User: The site I want a nanobody to cover poses an awkward chemical problem. It puts acidic side chains next to greasy and aromatic ones, with lysines and a polar loop close by, so a binder has to answer charge and hydrophobic surface within a small area. The target is a type II toxin-antitoxin system toxin of the PemK/MazF family, from the Bacteroidota/Chlorobiota group. These are the chains, each numbered straight through from its first residue, so the nanobody numbers follow no antibody scheme.
Target sequence: MVKRGEIYYDLRYEYPTLGNVDDKLIIILNKIYLPTQDIIAVPVATAKTSRKYNHGCNQRVGIFYLEANKDFFTNNTCVQLFVLNSGKTITEEKFQEKLNSKTMISKGILKSETIIKLVKCITDLKDDIPEFLHPFLF
Starting nanobody: EVQLVESGGGLVQAGGSLGLSCSASGLSSELLRMGWYRQAPGKQREFVARIFDNGVIFYADTVKGRFTISRDNAKNTVYLQMNSLKPEDTAVYYCSSGYLDRGDYWGQGTLVTVSS

Structure prediction before any mutation:
Amino acid sequence: MVKRGEIYYDLRYEYPTLGNVDDKLIIILNKIYLPTQDIIAVPVATAKTSRKYNHGCNQRVGIFYLEANKDFFTNNTCVQLFVLNSGKTITEEKFQEKLNSKTMISKGILKSETIIKLVKCITDLKDDIPEFLHPFLF
Amino acid sequence: EVQLVESGGGLVQAGGSLGLSCSASGLSSELLRMGWYRQAPGKQREFVARIFDNGVIFYADTVKGRFTISRDNAKNTVYLQMNSLKPEDTAVYYCSSGYLDRGDYWGQGTLVTVSS
């Protein structure tokens, strides 16, 4: 059973828009997870030094920025909340299949204080998120 | 600093076989993934094969059944055995590797030419 703020390593993550496939860390965002419910998660990316983001919510670009060593990540990290705009989910069946085949690996969980700020950031982006996702996020 | 050095490239006739290797040095911790990409003239670099430290392997559809990736953790080396080579496999082959939350490290590449 997954919890909001849990971090998984997806060895074959596919972005909804470009169809790119790569290994990615993802963060679970479901408020309440029930069996047979789709999983809502977003990938993270290491932030390049040429980009400037404020620590925390960057609403205009749909990014929650974590400075290196403030939480789980050892590098400056962009949580890509803009992926939520696509409405992408992972079915429970697919998620379990990936756990069983070891192509989805539990890695940790964000600190409670980070999860609180992350939830606030997602709430600020609510108008950009498809309505069918709202019961699972809010 | 992590450095990746490829070897084994060369000229081979269609239908032939060739083995590539890539040695990693300068490691601060265990590499999570190692793999191979290739770039043909005028084309984008494309994924070929990847192997993770837990033994999970992925192949591009274009090479499945013909190519085999393997890894020797004691030597920090990844191998790519290429069988049933086609002229379309002609490319510069790059070794790639990385840690969990970092970008990739890349080798300088080794040229593979498959003649008809």
What does the starting interface look like, and how far can we trust it?

Advisor: Every structure and every verdict on binding here is computed; nothing has been measured at the bench. In the model, the binder's Arg33 (CDR1) and Arg50 (CDR2) form salt bridges with the target's acids, Arg33 with Asp23 and Arg50 with both Asp22 and Asp23. Binder Phe52, Val56 and Phe58 in CDR2 cover the target's Leu11 and its neighbors, while Leu100 in CDR3 reaches Tyr9, Leu25, Phe72 and Lys107. Asn54 and Asp101 add hydrogen bonds. This design is the first parent.

User: Round one is Gly98Arg, in CDR3. What happens when a residue with no side chain becomes a long, charged one?

Advisor: The substitution is predicted to boost binding, so Gly98Arg is carried into the new parent. Gly98 has no steady contact with the target. Arg98 forms salt bridges with target Asp22 and Asp23 and a side-chain hydrogen bond to the backbone of Asp23. The likely reason is charge: a positive group now meets two acids. Leu100 gives up its contacts with Tyr9 and Lys107, so the gain has a modelled cost.

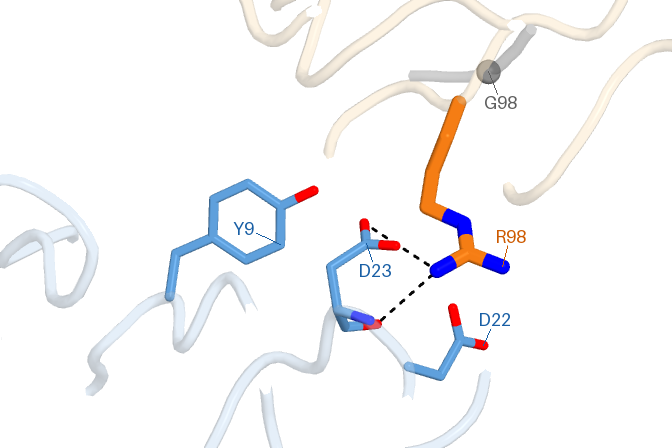
Gly98Arg on the binder, with the old side chain gray, the new one orange, and target Tyr9, Asp22 and Asp23 blue. Each close-up shows one of several predicted models, with close polar atoms joined by dashes; the discussion ignores those that don't recur across predictions.

User: Round two pairs Phe52Ile in CDR2 with Arg102His in CDR3. How does the pair do?

Advisor: It is a far poorer predicted binder, and the parent stays as it was. In the parent, Phe52 sits against target Tyr9, Leu11 and Asp23, whereas Arg102 only grazes Lys48 and Asn75. The variant has no reliable modelled placement, so its new contacts can't be read. Isoleucine is smaller than phenylalanine and lacks its aromatic ring, which may matter beside Tyr9, but the two substitutions can't be separated here.

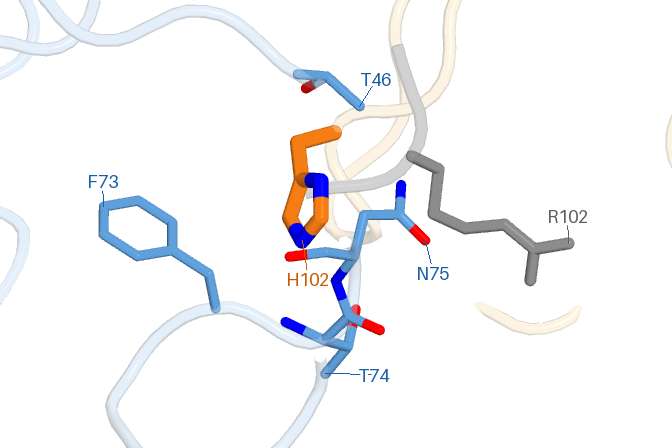
Arg102His, laid onto the earlier design's pose, with target Thr46, Phe73, Thr74 and Asn75.

User: Round three also takes two at once: Arg33Tyr in CDR1 and Phe52Asp in CDR2.

Advisor: This double substitution is predicted to diminish binding by a large margin, and it is dropped. Arg33 bridges to Asp22 and Asp23 in the parent, and Phe52 covers Tyr9, Leu11 and Asp23. Again the model gives no dependable pose for the variant. Together the substitutions remove a positive charge and add a negative one near target acids, a plausible source of trouble, though this round alone can't divide the blame.

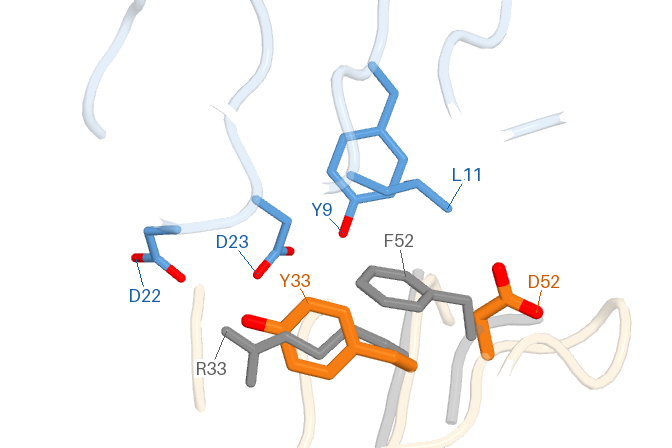
Arg33Tyr and Phe52Asp, laid onto the earlier design's pose, with target Tyr9, Leu11, Asp22 and Asp23.

User: Round four is Val56Thr in CDR2, a swap between side chains of similar size. Does the polarity matter?

Advisor: Val56Thr is a poorer predicted binder, so valine stays. Both side chains touch target Leu11, and the contact list shows no other change. Size hardly differs, so the inference is that threonine's hydroxyl suits a greasy neighbor less well than valine's purely hydrocarbon surface.

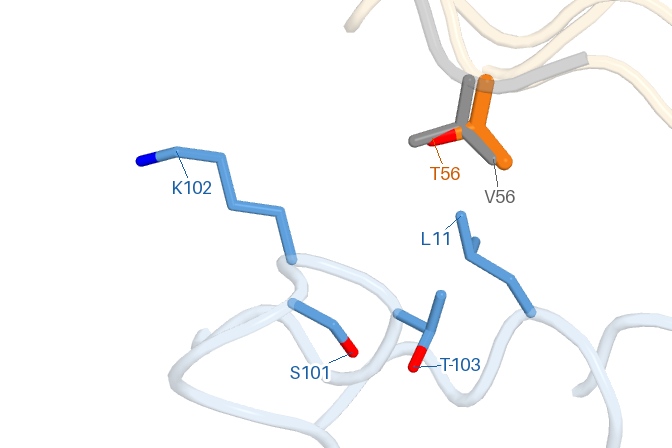
Val56Thr beside target Leu11, Ser101, Lys102 and Thr103.

User: Round five is Asp104Tyr in CDR3. That removes a negative charge from a binder facing acids. What does the model say?

Advisor: It is predicted to diminish binding, and the parent keeps Asp104. The aspartate's backbone hydrogen-bonds to target Lys48. Tyr104 instead hydrogen-bonds to Asp22, but Arg98 loses its salt bridge with that same Asp22. Trading a charged contact for a neutral one probably explains some of the loss.

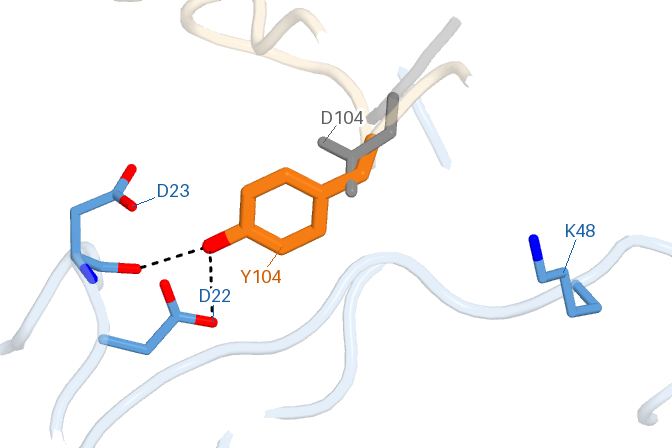
Asp104Tyr near target Asp22, Asp23 and Lys48.

User: Round six is Arg33Tyr on its own, on the same parent that round three started from.

Advisor: Alone, it is still a poorer predicted binder, and Arg33 remains. The arginine's salt bridges with Asp22 and Asp23 disappear; Tyr33 keeps only a nonpolar-type contact with Asp23, and Arg98 loses its hydrogen bond to the Asp23 backbone. A neutral ring can't replace a positive charge between two acids. The drop is smaller than in round three, which suggests that Phe52Asp did harm of its own there.

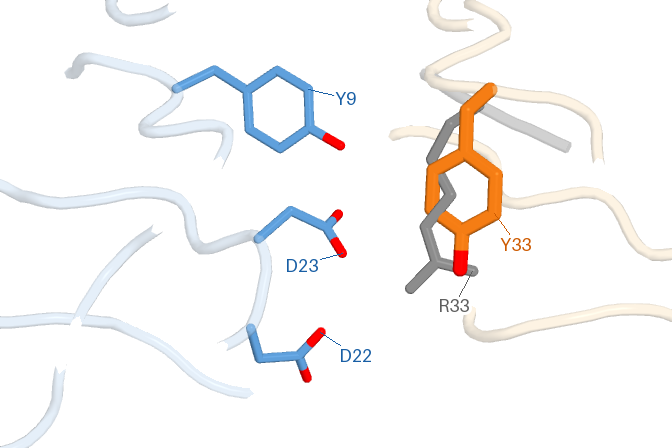
Arg33Tyr with target Tyr9, Asp22 and Asp23.

User: Round seven combines Leu32Pro in CDR1 with Arg102Gly in CDR3. Both replace larger side chains with smaller ones. What is the outcome?

Advisor: The pair is predicted to boost binding, and both substitutions enter the parent. Leu32 rests against target Tyr9, while Pro32 makes only slight contact there. Position 102 is marginal before and after. Elsewhere, Leu100 regains Tyr9 and Lys107, and the Asp101 backbone regains its hydrogen bond to Thr46, but Glu30 loses its salt bridge with Lys107 and Leu100 loses Phe72. Less bulk at position 32 may leave Leu100 room at Tyr9, though neither substitution can take the credit alone.

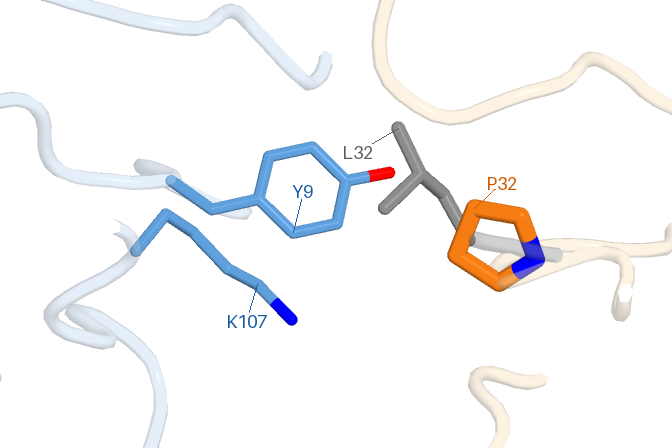
Leu32Pro with target Tyr9 and Lys107.

User: Round eight is Arg33Lys in CDR1 with Phe52Ser in CDR2. The positive charge stays, but the aromatic ring goes.

Advisor: The pair is a far poorer predicted binder, and neither substitution is kept. In the current parent, Arg33 bridges to Asp23 and Phe52 covers Tyr9, Leu11 and Asp23. No trustworthy pose emerges for the variant. Serine is too small and polar to replace phenylalanine's hydrophobic surface, a likely contributor, but the effect of lysine at position 33 remains unresolved.

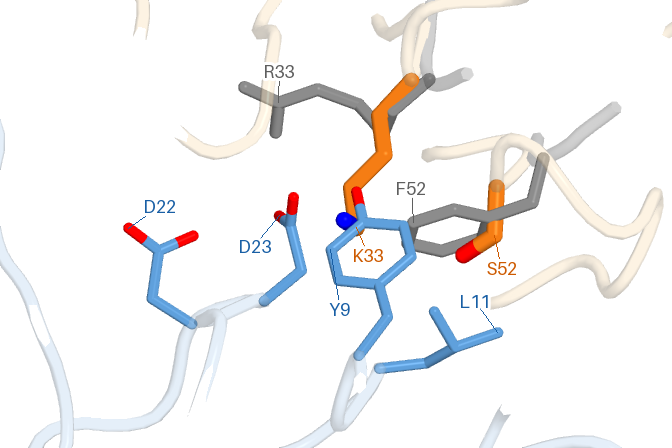
Arg33Lys and Phe52Ser, laid onto the earlier design's pose, with target Tyr9, Leu11, Asp22 and Asp23.

User: Round nine joins Val56Ala in CDR2 to Arg98Asp in CDR3. How does that fare?

Advisor: It is predicted to diminish binding greatly, so the parent is unchanged. Val56 touches Leu11, and Arg98 holds Asp22 and Asp23. The variant can't be placed with confidence. Putting an aspartate where an arginine met two acids invites charge repulsion, the simplest reading, while the share due to the smaller alanine stays unknown.

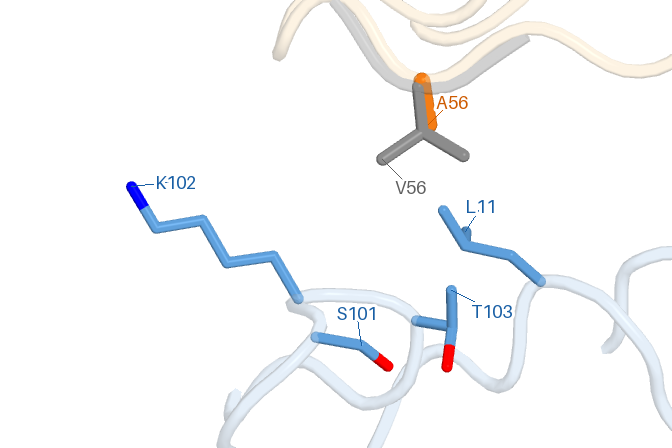
Val56Ala, laid onto the earlier design's pose, with target Leu11, Ser101, Lys102 and Thr103.

User: Round ten tests Arg98Leu by itself, a neutral side chain rather than an acidic one.

Advisor: Arg98Leu is a far poorer predicted binder, and arginine stays. The parent's salt bridges to Asp22 and Asp23, and the hydrogen bond to the Asp23 backbone, have no counterpart that the model can place reliably. Leucine carries no charge and can't hydrogen-bond through its side chain, so losing the match to the acids is the probable reason.

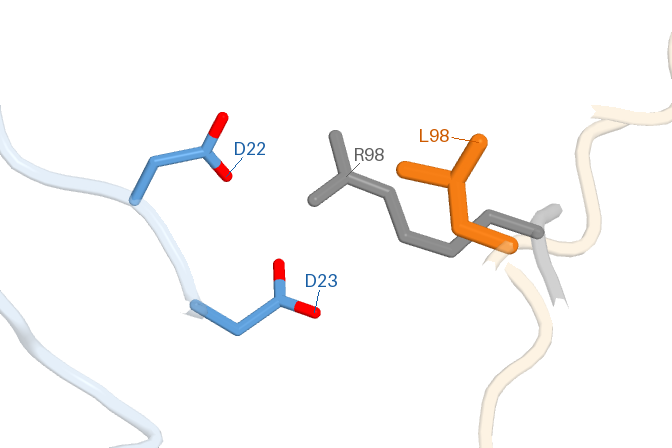
Arg98Leu with target Asp22 and Asp23.

User: Round eleven returns to CDR1 with Arg33Asn. Can a shorter polar group do arginine's job?

Advisor: Not according to the model: binding is predicted to diminish by a large margin, and Arg33 is retained. Asn33 hydrogen-bonds to target Tyr9 and Asp23, but the salt bridge with Asp23 is gone, and Arg50 also loses its bridge to Asp22. New hydrogen bonds don't appear to make up for the missing charge.

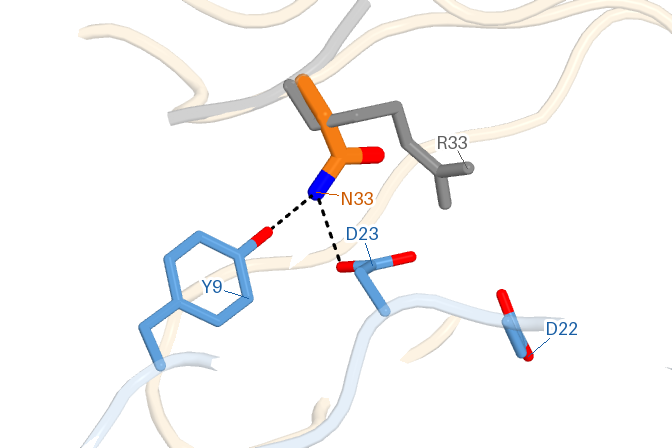
Arg33Asn with target Tyr9, Asp22 and Asp23.

User: Round twelve is Pro32Trp, also in CDR1. It puts a large aromatic side chain near Tyr9.

Advisor: Pro32Trp is a poorer predicted binder, so proline stays. Yet Trp32 sits against Tyr9 and Lys107, where Pro32 makes only a light touch, and Arg98 gains contact with Asp23. Asp101 swaps a backbone hydrogen bond to Asn75 for a side-chain one. These contacts don't explain the drop; more contact simply isn't rewarded here.

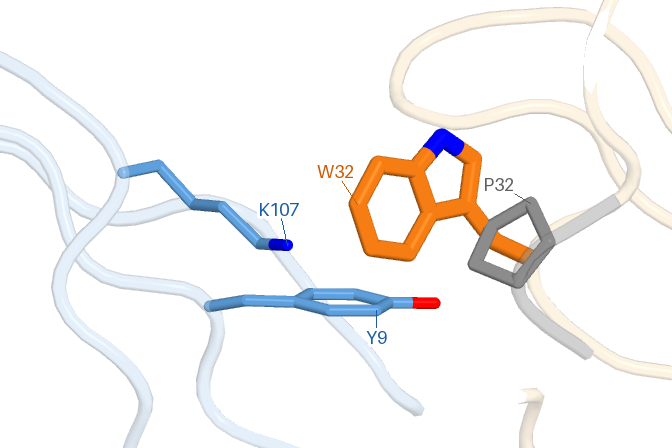
Pro32Trp with target Tyr9 and Lys107.

User: Round thirteen reverses a charge in CDR3: Asp101Lys.

Advisor: It is predicted to diminish binding, and the parent keeps Asp101. That aspartate's side chain hydrogen-bonds to Thr74, both side chain and backbone, while its own backbone bonds to Thr46 and Asn75. Lys101 keeps contact with Thr74, adds Phe72, and makes only a backbone hydrogen bond to Thr74. Losing the acidic side chain's hydrogen bonds probably outweighs the new contacts.

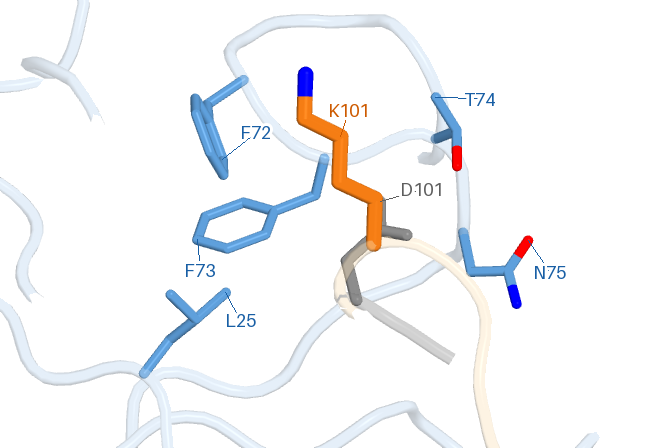
Asp101Lys with target Leu25, Phe72, Phe73, Thr74 and Asn75.

User: Round fourteen is Ser29Lys, at a CDR1 position with no steady contact in the parent.

Advisor: Ser29Lys is a better predicted binder and joins the parent. Lys29 hydrogen-bonds to target Thr74, while Asp101 loses its contact with Phe73. The longer side chain, with a polar end, probably reaches a loop that serine doesn't.

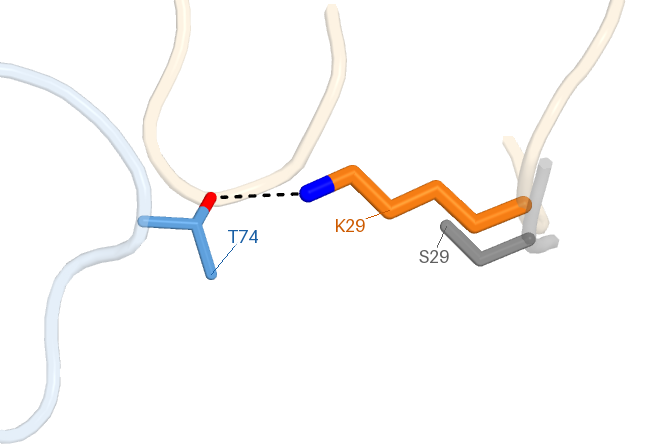
Ser29Lys with target Thr74.

User: Round fifteen is Asn54Leu in CDR2. Does a greasy side chain help near Leu11?

Advisor: It is predicted to diminish binding by a large margin, and asparagine remains. Asn54's side chain hydrogen-bonds to the backbone of target Lys102; Leu54 finds no steady contact. Leucine's side chain can't form that hydrogen bond, the likely reason for the loss.

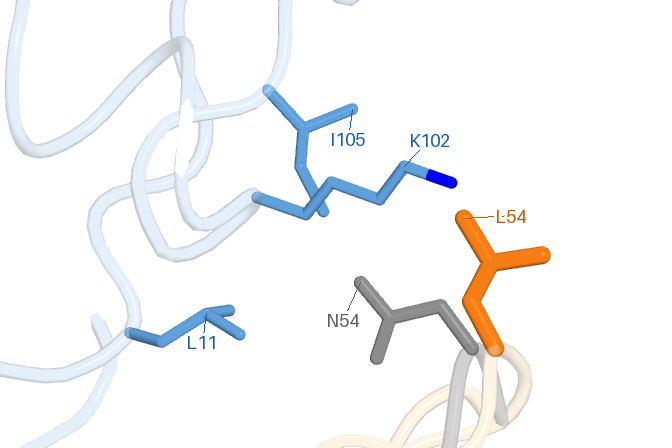
Asn54Leu with target Leu11, Lys102 and Ile105.

User: Round sixteen is Arg98Phe in CDR3, an aromatic side chain close to Tyr9.

Advisor: Arg98Phe is a far poorer predicted binder, and the parent stands. Phe98 does sit against Tyr9, but the salt bridges to Asp22 and Asp23 vanish, along with Lys29's hydrogen bond to Thr74 and Asp101's backbone bond to Thr46. One aromatic contact seems a poor exchange for the charge match.

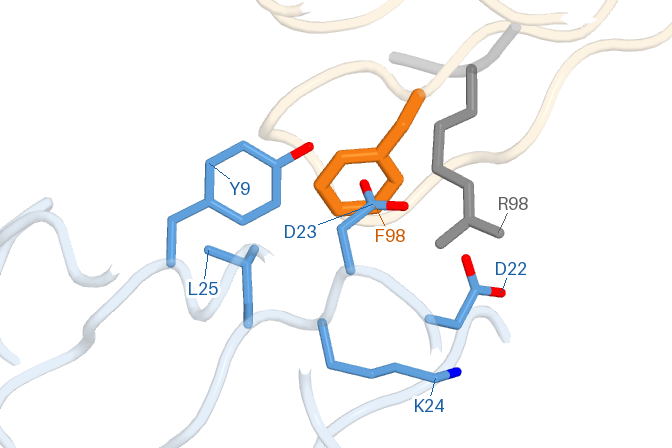
Arg98Phe with target Tyr9, Asp22, Asp23, Lys24 and Leu25.

User: Which design stands at the end, and how does it compare with the start?

Advisor: The final parent carries Ser29Lys, Leu32Pro, Gly98Arg and Arg102Gly. It is a far better predicted binder than the starting design, and its interface is modelled with confidence.
Final design: EVQLVESGGGLVQAGGSLGLSCSASGLSKELPRMGWYRQAPGKQREFVARIFDNGVIFYADTVKGRFTISRDNAKNTVYLQMNSLKPEDTAVYYCSSRYLDGGDYWGQGTLVTVSS

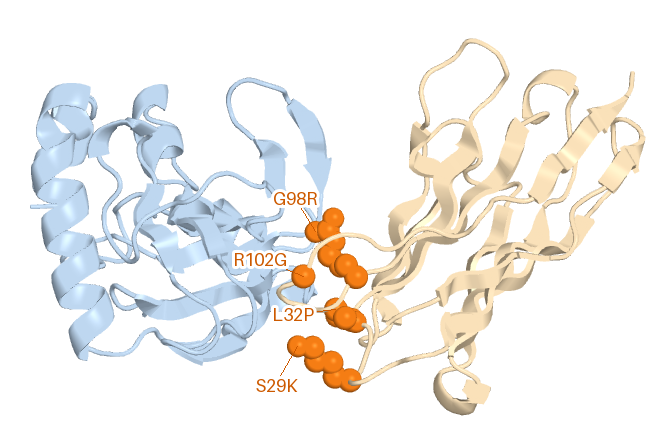
The whole final complex, target pale blue and binder pale orange, with side chains that differ from the start as orange spheres.

User: So what does this target want from a binder?

Advisor: The predictions favor positive charge facing Asp22 and Asp23. Arginine at 98 outranks glycine, leucine and phenylalanine, and the pair containing aspartate there also fails. Arginine at 33 outranks tyrosine and asparagine; lysine was tried only alongside Phe52Ser, so it stays open. Arg50 makes the same kind of bridge but was never varied.

Around Leu11 and Tyr9, they favor hydrophobic surface: valine over threonine at 56, and phenylalanine at 52, though every change at 52 came with another. Phe58 and Leu100 look useful from their contacts alone. Polar side chains matter at the edges: Asn54 for the Lys102 backbone, Asp101 for Thr74, and Lys29 for Thr74 as well.

The things to avoid are acidic or neutral replacements at 98, loss of arginine at 33, and a greasy side chain at 54. Bulk at 32 is doubtful too, since tryptophan does worse than proline despite touching more. Nor is every acid on the binder a fault: Asp104 lies near Asp22, yet replacing it with tyrosine is predicted to weaken binding.